# Fitting an antibody to the charged face of an acylphosphatase

On one face of the acylphosphatase from Oleidesulfovibrio, arginines and acidic side chains lie among isoleucines and aromatic rings. An antibody approaching it has to cover the greasy patches without leaving buried charges unpaired or pushing like charges together.

Target sequence: MKSLHLIVTGNVEQGYFLAWVYDHAVVLGLNGWVRRIETGRAELLAQGNDGGLEKLKVLLKQGGPATGILDVKAAWIDYDTVYDGFEMR

Starting antibody Fv: VH: DVQLVESGGGLVQPGGSRKLSCSASGFTIRKSEMHWVRQAPEKGLEWVAYISLGEGFVYYADTVKGRFTISRDDPKNTLFLQMTSLRSEDTAMYYCVRNDFRANGETSYFWGQGTTLTVSS VL: DIVMTQATSSVPVTPGESVSISCRSSKSLLLGNGNSPLYWFLQRPGQSPQLLIYRASNRYSGVPDRFSGSGSGTAFTLTISRLEAEDVGVYYCMQDSEAPYTFGAGTKLELK

All structures and binding effects described here were predicted by computer, and none was measured. The prefixes H: and L: mark the antibody's heavy and light chains, and unprefixed residues belong to the target. Numbering runs sequentially along each chain and follows no antibody scheme. In each round, a script mutated the parent sequence, the best design up to that point.

## Around the target's C-terminal loop

Round 1 introduced H:D100R in CDR-H3, where the aspartate had no steady contact with the target. In this binder, the mutation boosted predicted binding, and it was carried forward. The arginine hydrogen-bonded to Thr81, although H:Lys31 lost its salt bridge to Asp80. A long, positive side chain probably suited this acidic stretch better than a short, negative one.

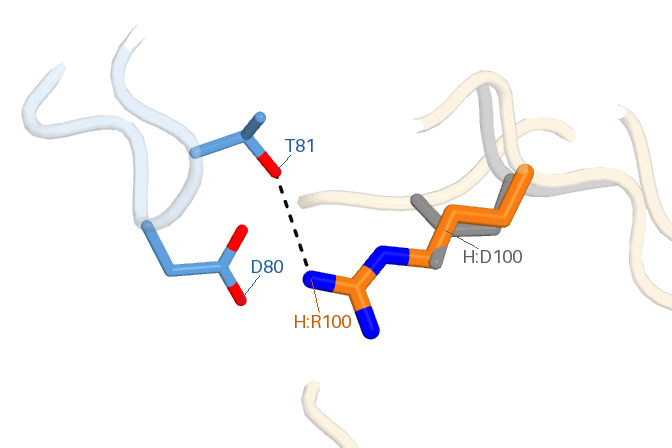
H:D100R near Asp80 and Thr81, with the old side chain in gray, the new one in orange and target residues in blue. The close-ups each come from a single predicted structure, whose polar contacts are dashed; the text counts only contacts that most of the models share.

Round 2 paired H:F101Q with L:E98Y. The phenylalanine had packed against Trp33, Tyr83, Glu87 and Arg89, while the glutamate only grazed Arg36, Ile37 and Glu38. With these mutations, the binder was expected to bind less avidly, so both were dropped. H:Gln101 kept most of the ring's partners but lost Glu87, and L:Tyr98 lay against Arg36. Removing a ring from an aromatic cluster may have been costly, but neither mutation was tested alone.

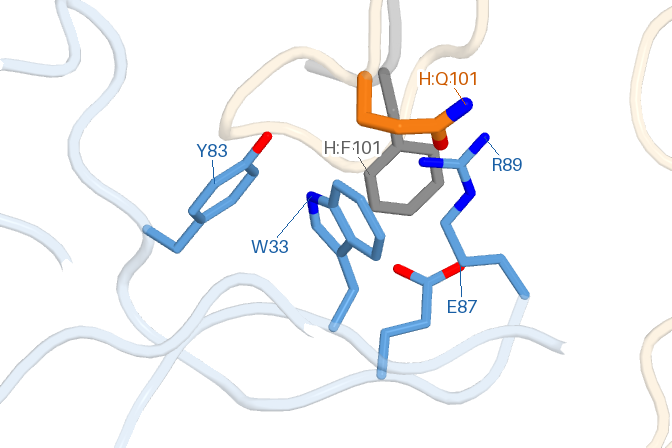
H:F101Q among Trp33, Tyr83, Glu87 and Arg89.

Round 3 tried L:G32A at a CDR-L1 glycine that brushed Met88. The variant's computed affinity was about that of the parent sequence, which stayed in place. The new methyl group rested on Met88, apparently too peripheral a contact to matter.

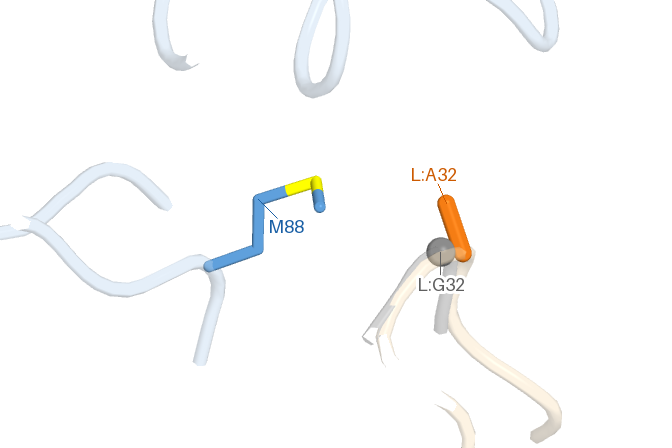
L:G32A beside Met88.

## Across the target's strands

Round 4 made H:E33D, shortening a CDR-H1 glutamate that formed salt bridges with Arg35 and Arg89 while sitting close to the like-charged Glu43. The mutation reduced predicted binding and was discarded. Aspartate still reached Arg35 but no longer Arg89, so it probably kept the repulsion from Glu43 with less attraction to offset it.

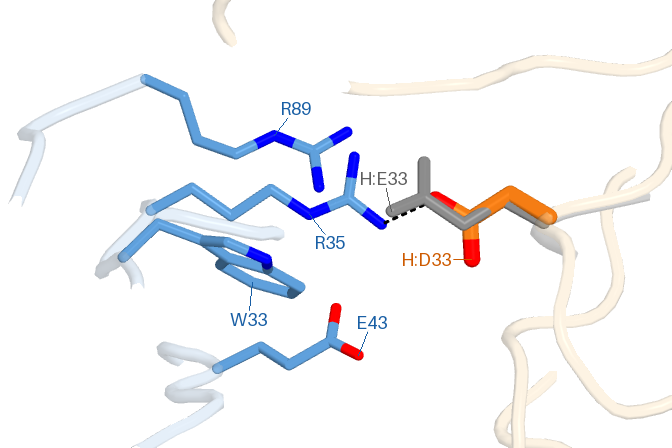
H:E33D with Trp33, Arg35, Glu43 and Arg89.

Round 5 brought H:L53W to CDR-H2, where leucine nestled against His5, Ile77 and Tyr79. The modelled binder held the target far less avidly, and leucine stayed. The antibody adopted a different pose, with the tryptophan against Ile37 and Glu38, suggesting that the original niche could not accommodate an indole.

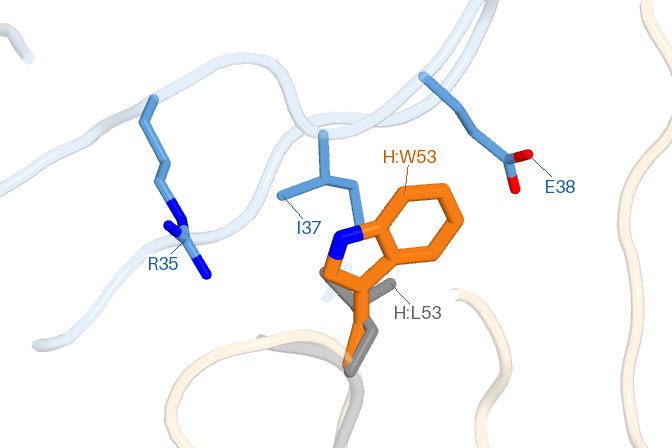
H:L53W with Arg35, Ile37 and Glu38, the old binder laid onto the new pose.

Round 6 combined H:F57H and L:L31Y. The phenylalanine had covered Ile7, Ile37 and Arg41, and the leucine had leaned on Arg89. Predicted affinity was lower than for the parent sequence, and neither was kept. H:His57 touched Ile7 and Lys73, while L:Tyr31 reached Leu18, Met88 and Arg89 and hydrogen-bonded to the Arg89 backbone. Lost cover over Ile37 and Arg41 could have outweighed those gains, though the two effects could not be separated.

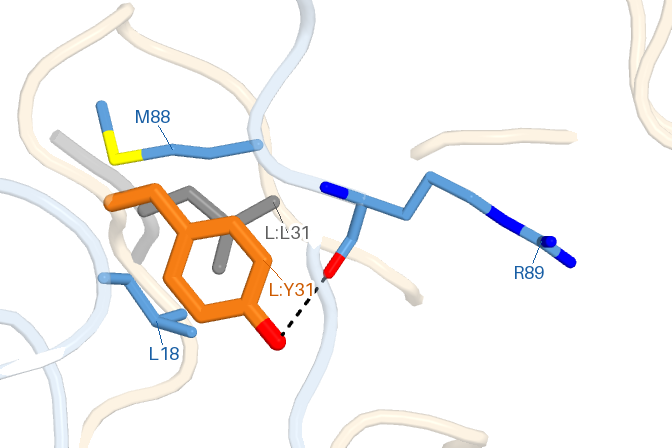
L:L31Y with Leu18, Met88 and Arg89.

Round 7 changed the same phenylalanine with H:F57Y and added H:R102G, replacing an arginine that only skimmed Tyr83. Together they improved predicted binding, and both entered the parent sequence. Tyrosine kept a ring against Ile7 and Arg41 and added a hydrogen bond to Arg41, whereas the glycine made little contact. The hydroxyl offered a plausible explanation, but a more flexible CDR-H3 might equally have helped.

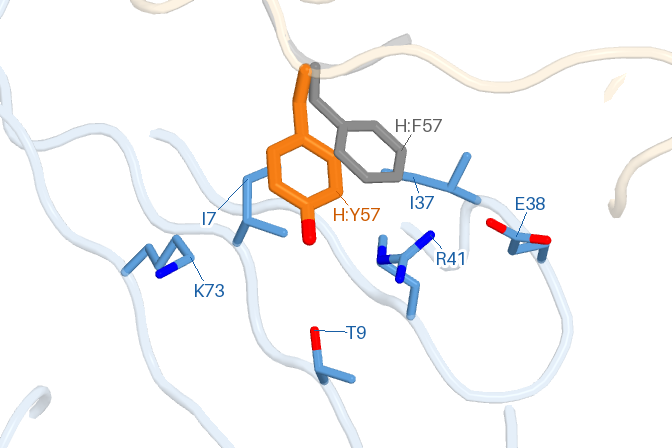
H:F57Y near Ile7, Ile37, Glu38 and Arg41.

Round 8 tested H:Y59I at a tyrosine that by then scarcely met Glu38. With this mutation the binder was expected to bind more avidly, and it was retained. Isoleucine packed against Ile37 and Glu38, and L:Tyr101 gained a hydrogen bond to the Ile37 backbone. The compact, branched side chain seemed to fit this strand more snugly than the ring had.

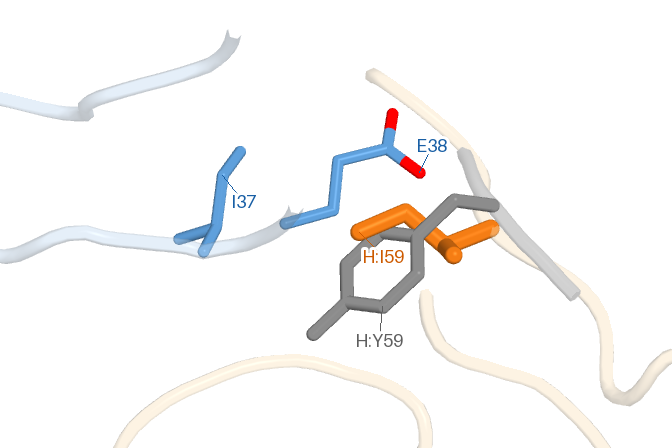
H:Y59I against Ile37 and Glu38.

## The light-chain loops and their heavy-chain neighbours

Round 9 returned to the glycine skirting Met88, with L:G32V. Computed affinity was essentially unchanged, and the mutation was left behind. Valine contacted Met88, and L:Asp96 formed a salt bridge with Arg35. As with alanine, extra nonpolar surface here appeared to add little.

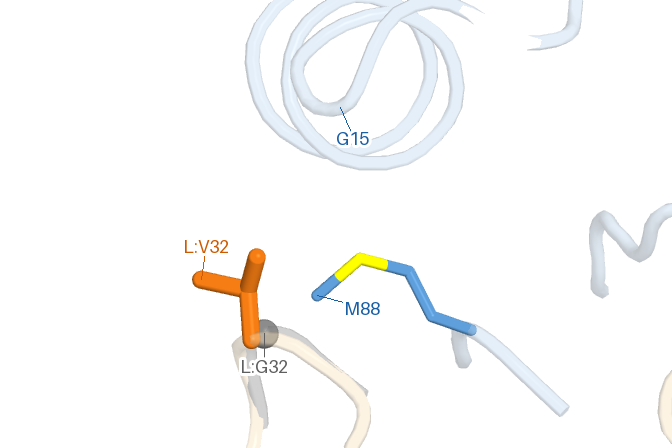
L:G32V near Gly15 and Met88.

Round 10 joined H:E33V to L:G32A, replacing the glutamate that bridged Arg35 and Arg89 and the glycine beside Met88. The pair did not appreciably alter predicted binding and was not adopted. Alanine again met Met88, while valine hardly touched Glu43. H:Phe101 shifted from Tyr83 and Glu87 toward Arg35, and the H:Gly102 backbone replaced H:Asn99 in hydrogen-bonding to Arg89. Unlike aspartate, valine removed the repulsion from Glu43, which, along with the repacking, may have compensated for the missing salt bridges.

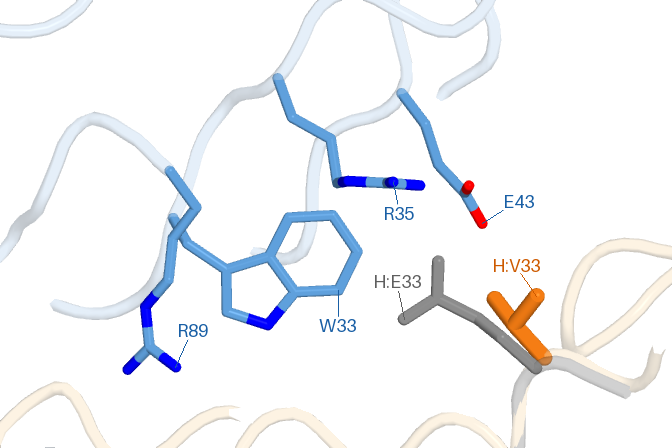
H:E33V with Trp33, Arg35, Glu43 and Arg89.

Round 11 placed L:S97T in CDR-L3, where serine lightly touched Arg36. The binder was expected to bind much as before, so serine remained. Threonine was just as loosely engaged, although neighbouring L:Glu98 settled against Arg36. The added methyl apparently found nothing useful to cover.

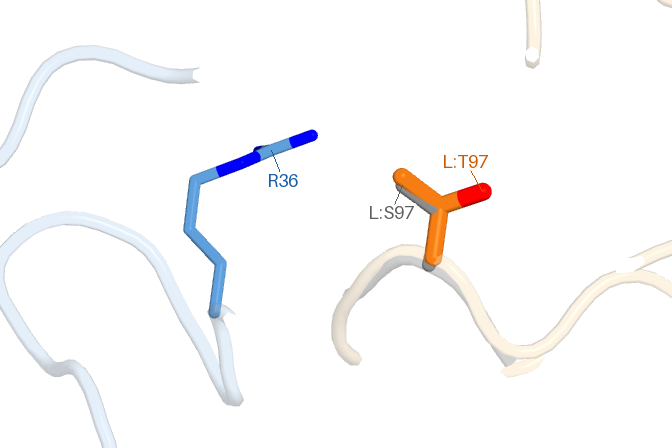
L:S97T beside Arg36.

Round 12 coupled H:A103S with L:S97Y. The alanine had only fleeting contact with Thr81, Val82 and Tyr83, as did the serine with Arg36. Modelled affinity roughly matched that of the parent sequence, which was kept. H:Ser103 stayed at the margin, while L:Tyr97 packed against Arg36 and hydrogen-bonded to it. The contacts did not explain why this brought no gain.

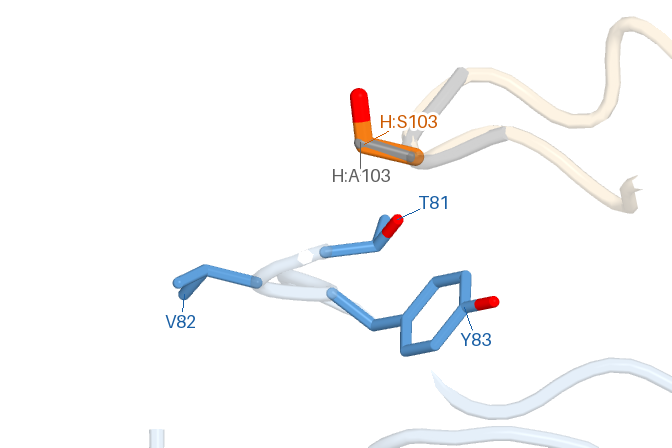
H:A103S near Thr81, Val82 and Tyr83.

## CDR-H2 and CDR-L1

Round 13 introduced H:S52P at a serine just within reach of His5 and Glu43. The mutation weakened predicted binding and was set aside. Proline barely met Glu43, and although H:Lys31 gained a salt bridge with Asp78, H:Glu55 left Ala75 and L:Tyr101 lost its bond to Ile37. The rigid ring may have distorted CDR-H2.

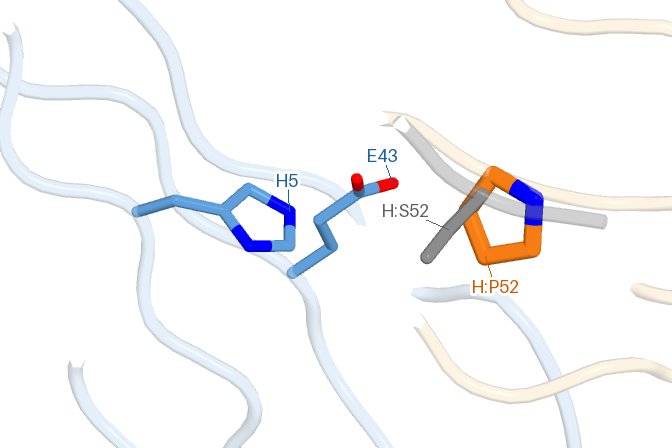
H:S52P near His5 and Glu43.

Round 14 made H:I59Y and L:L31S, replacing the isoleucine on Ile37 and Glu38 and the leucine on Arg89. This binder was expected to bind far less avidly, and both were rejected. H:Tyr59 packed only against Glu38, the bond from L:Tyr101 to Ile37 disappeared, and L:Ser31 hardly reached Arg89. Undoing round 8 likely explained part of the loss, and uncovering Arg89 may have added to it.

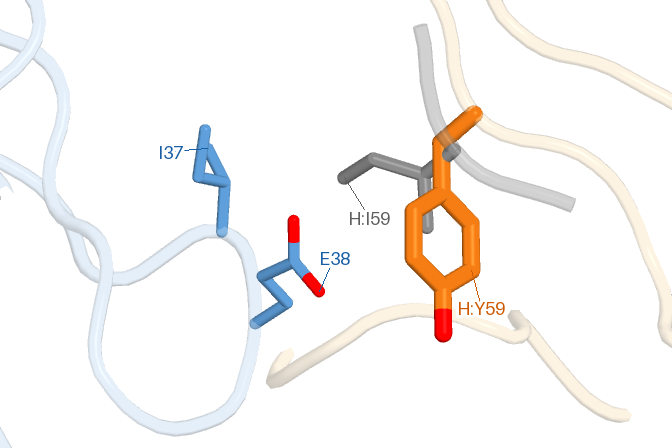
H:I59Y against Ile37 and Glu38.

Round 15 combined H:S52K, at the serine near His5 and Glu43, with L:N33Y, at an asparagine that packed against Met88 and hydrogen-bonded to its backbone. Predicted affinity fell far below that of the parent sequence, and neither was kept. Lysine met Ile37 and formed a salt bridge with Glu43, but sat close to the positive Arg35. H:Tyr50 lost its bond to Glu43, and H:Glu33 its bridge to Arg89. L:Tyr33 touched Met88 without the hydrogen bond. Either mutation could have been responsible for upsetting the polar network.

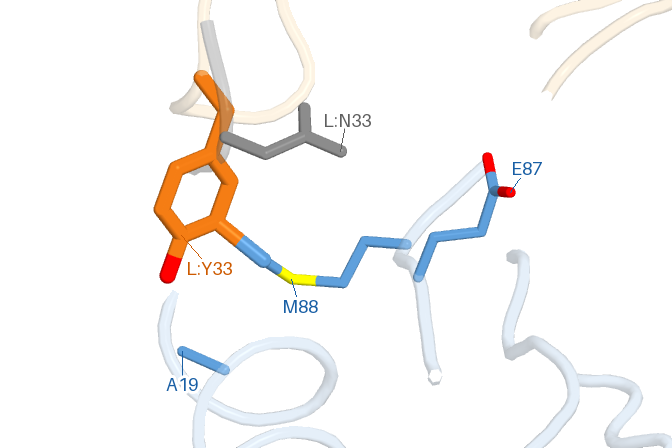
L:N33Y with Ala19, Glu87 and Met88.

Round 16 tried H:L53Y at the leucine resting on His5 and Tyr79. The mutation sharply reduced predicted binding and was dropped. Tyrosine additionally reached Trp33, Leu45 and Ile77, but H:Lys31 lost its hold on Tyr79 and the Asp78 backbone. As with tryptophan, the extra bulk seemed to come at the expense of the surrounding fit.

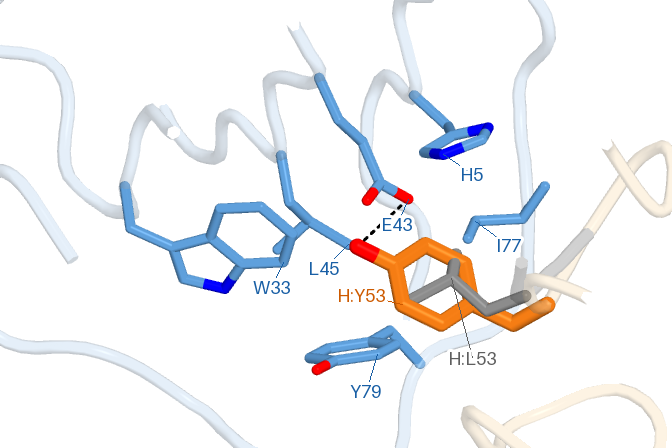
H:L53Y among His5, Trp33, Leu45, Ile77 and Tyr79.

## The whole interface

The best design emerged from round 8 and carried H:F57Y, H:Y59I, H:D100R and H:R102G, with the light chain unchanged. It was predicted to bind far better than the starting antibody, through a confidently modelled interface.

Final Fv: VH: DVQLVESGGGLVQPGGSRKLSCSASGFTIRKSEMHWVRQAPEKGLEWVAYISLGEGYVIYADTVKGRFTISRDDPKNTLFLQMTSLRSEDTAMYYCVRNRFGANGETSYFWGQGTTLTVSS VL: DIVMTQATSSVPVTPGESVSISCRSSKSLLLGNGNSPLYWFLQRPGQSPQLLIYRASNRYSGVPDRFSGSGSGTAFTLTISRLEAEDVGVYYCMQDSEAPYTFGAGTKLELK

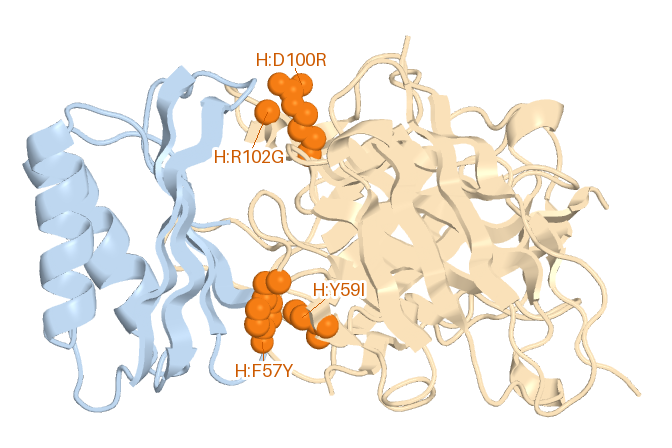
The final complex, with the target in pale blue, the binder in pale orange and side chains that differ from the start as orange spheres.

Over the strands, the predictions favored closely fitted side chains: leucine at H:53 against His5 and Tyr79, and isoleucine at H:59 against Ile37 and Glu38. The best design also had tyrosine at H:57, covering Ile7 and hydrogen-bonding to Glu38 and Arg41, while L:Ala99 and L:Tyr101 held the Ile37 backbone. Along the C-terminal loop, arginine was favored at H:100, reaching Thr81 beside the acidic patch held by H:Lys31. H:Phe101, L:Leu31 and L:Asn33 covered the region around Tyr83, Met88 and Arg89 and looked worth preserving, though each was changed only alongside another mutation.

The predictions argued against large aromatics at H:53, tyrosine at H:59, proline and possibly lysine at H:52, and aspartate at H:33, where glutamate or even valine appeared acceptable. Added contacts at L:32 and L:97 brought no predicted benefit. Overall, the models favored side chains that filled the available space while leaving their neighbours' hydrogen bonds intact.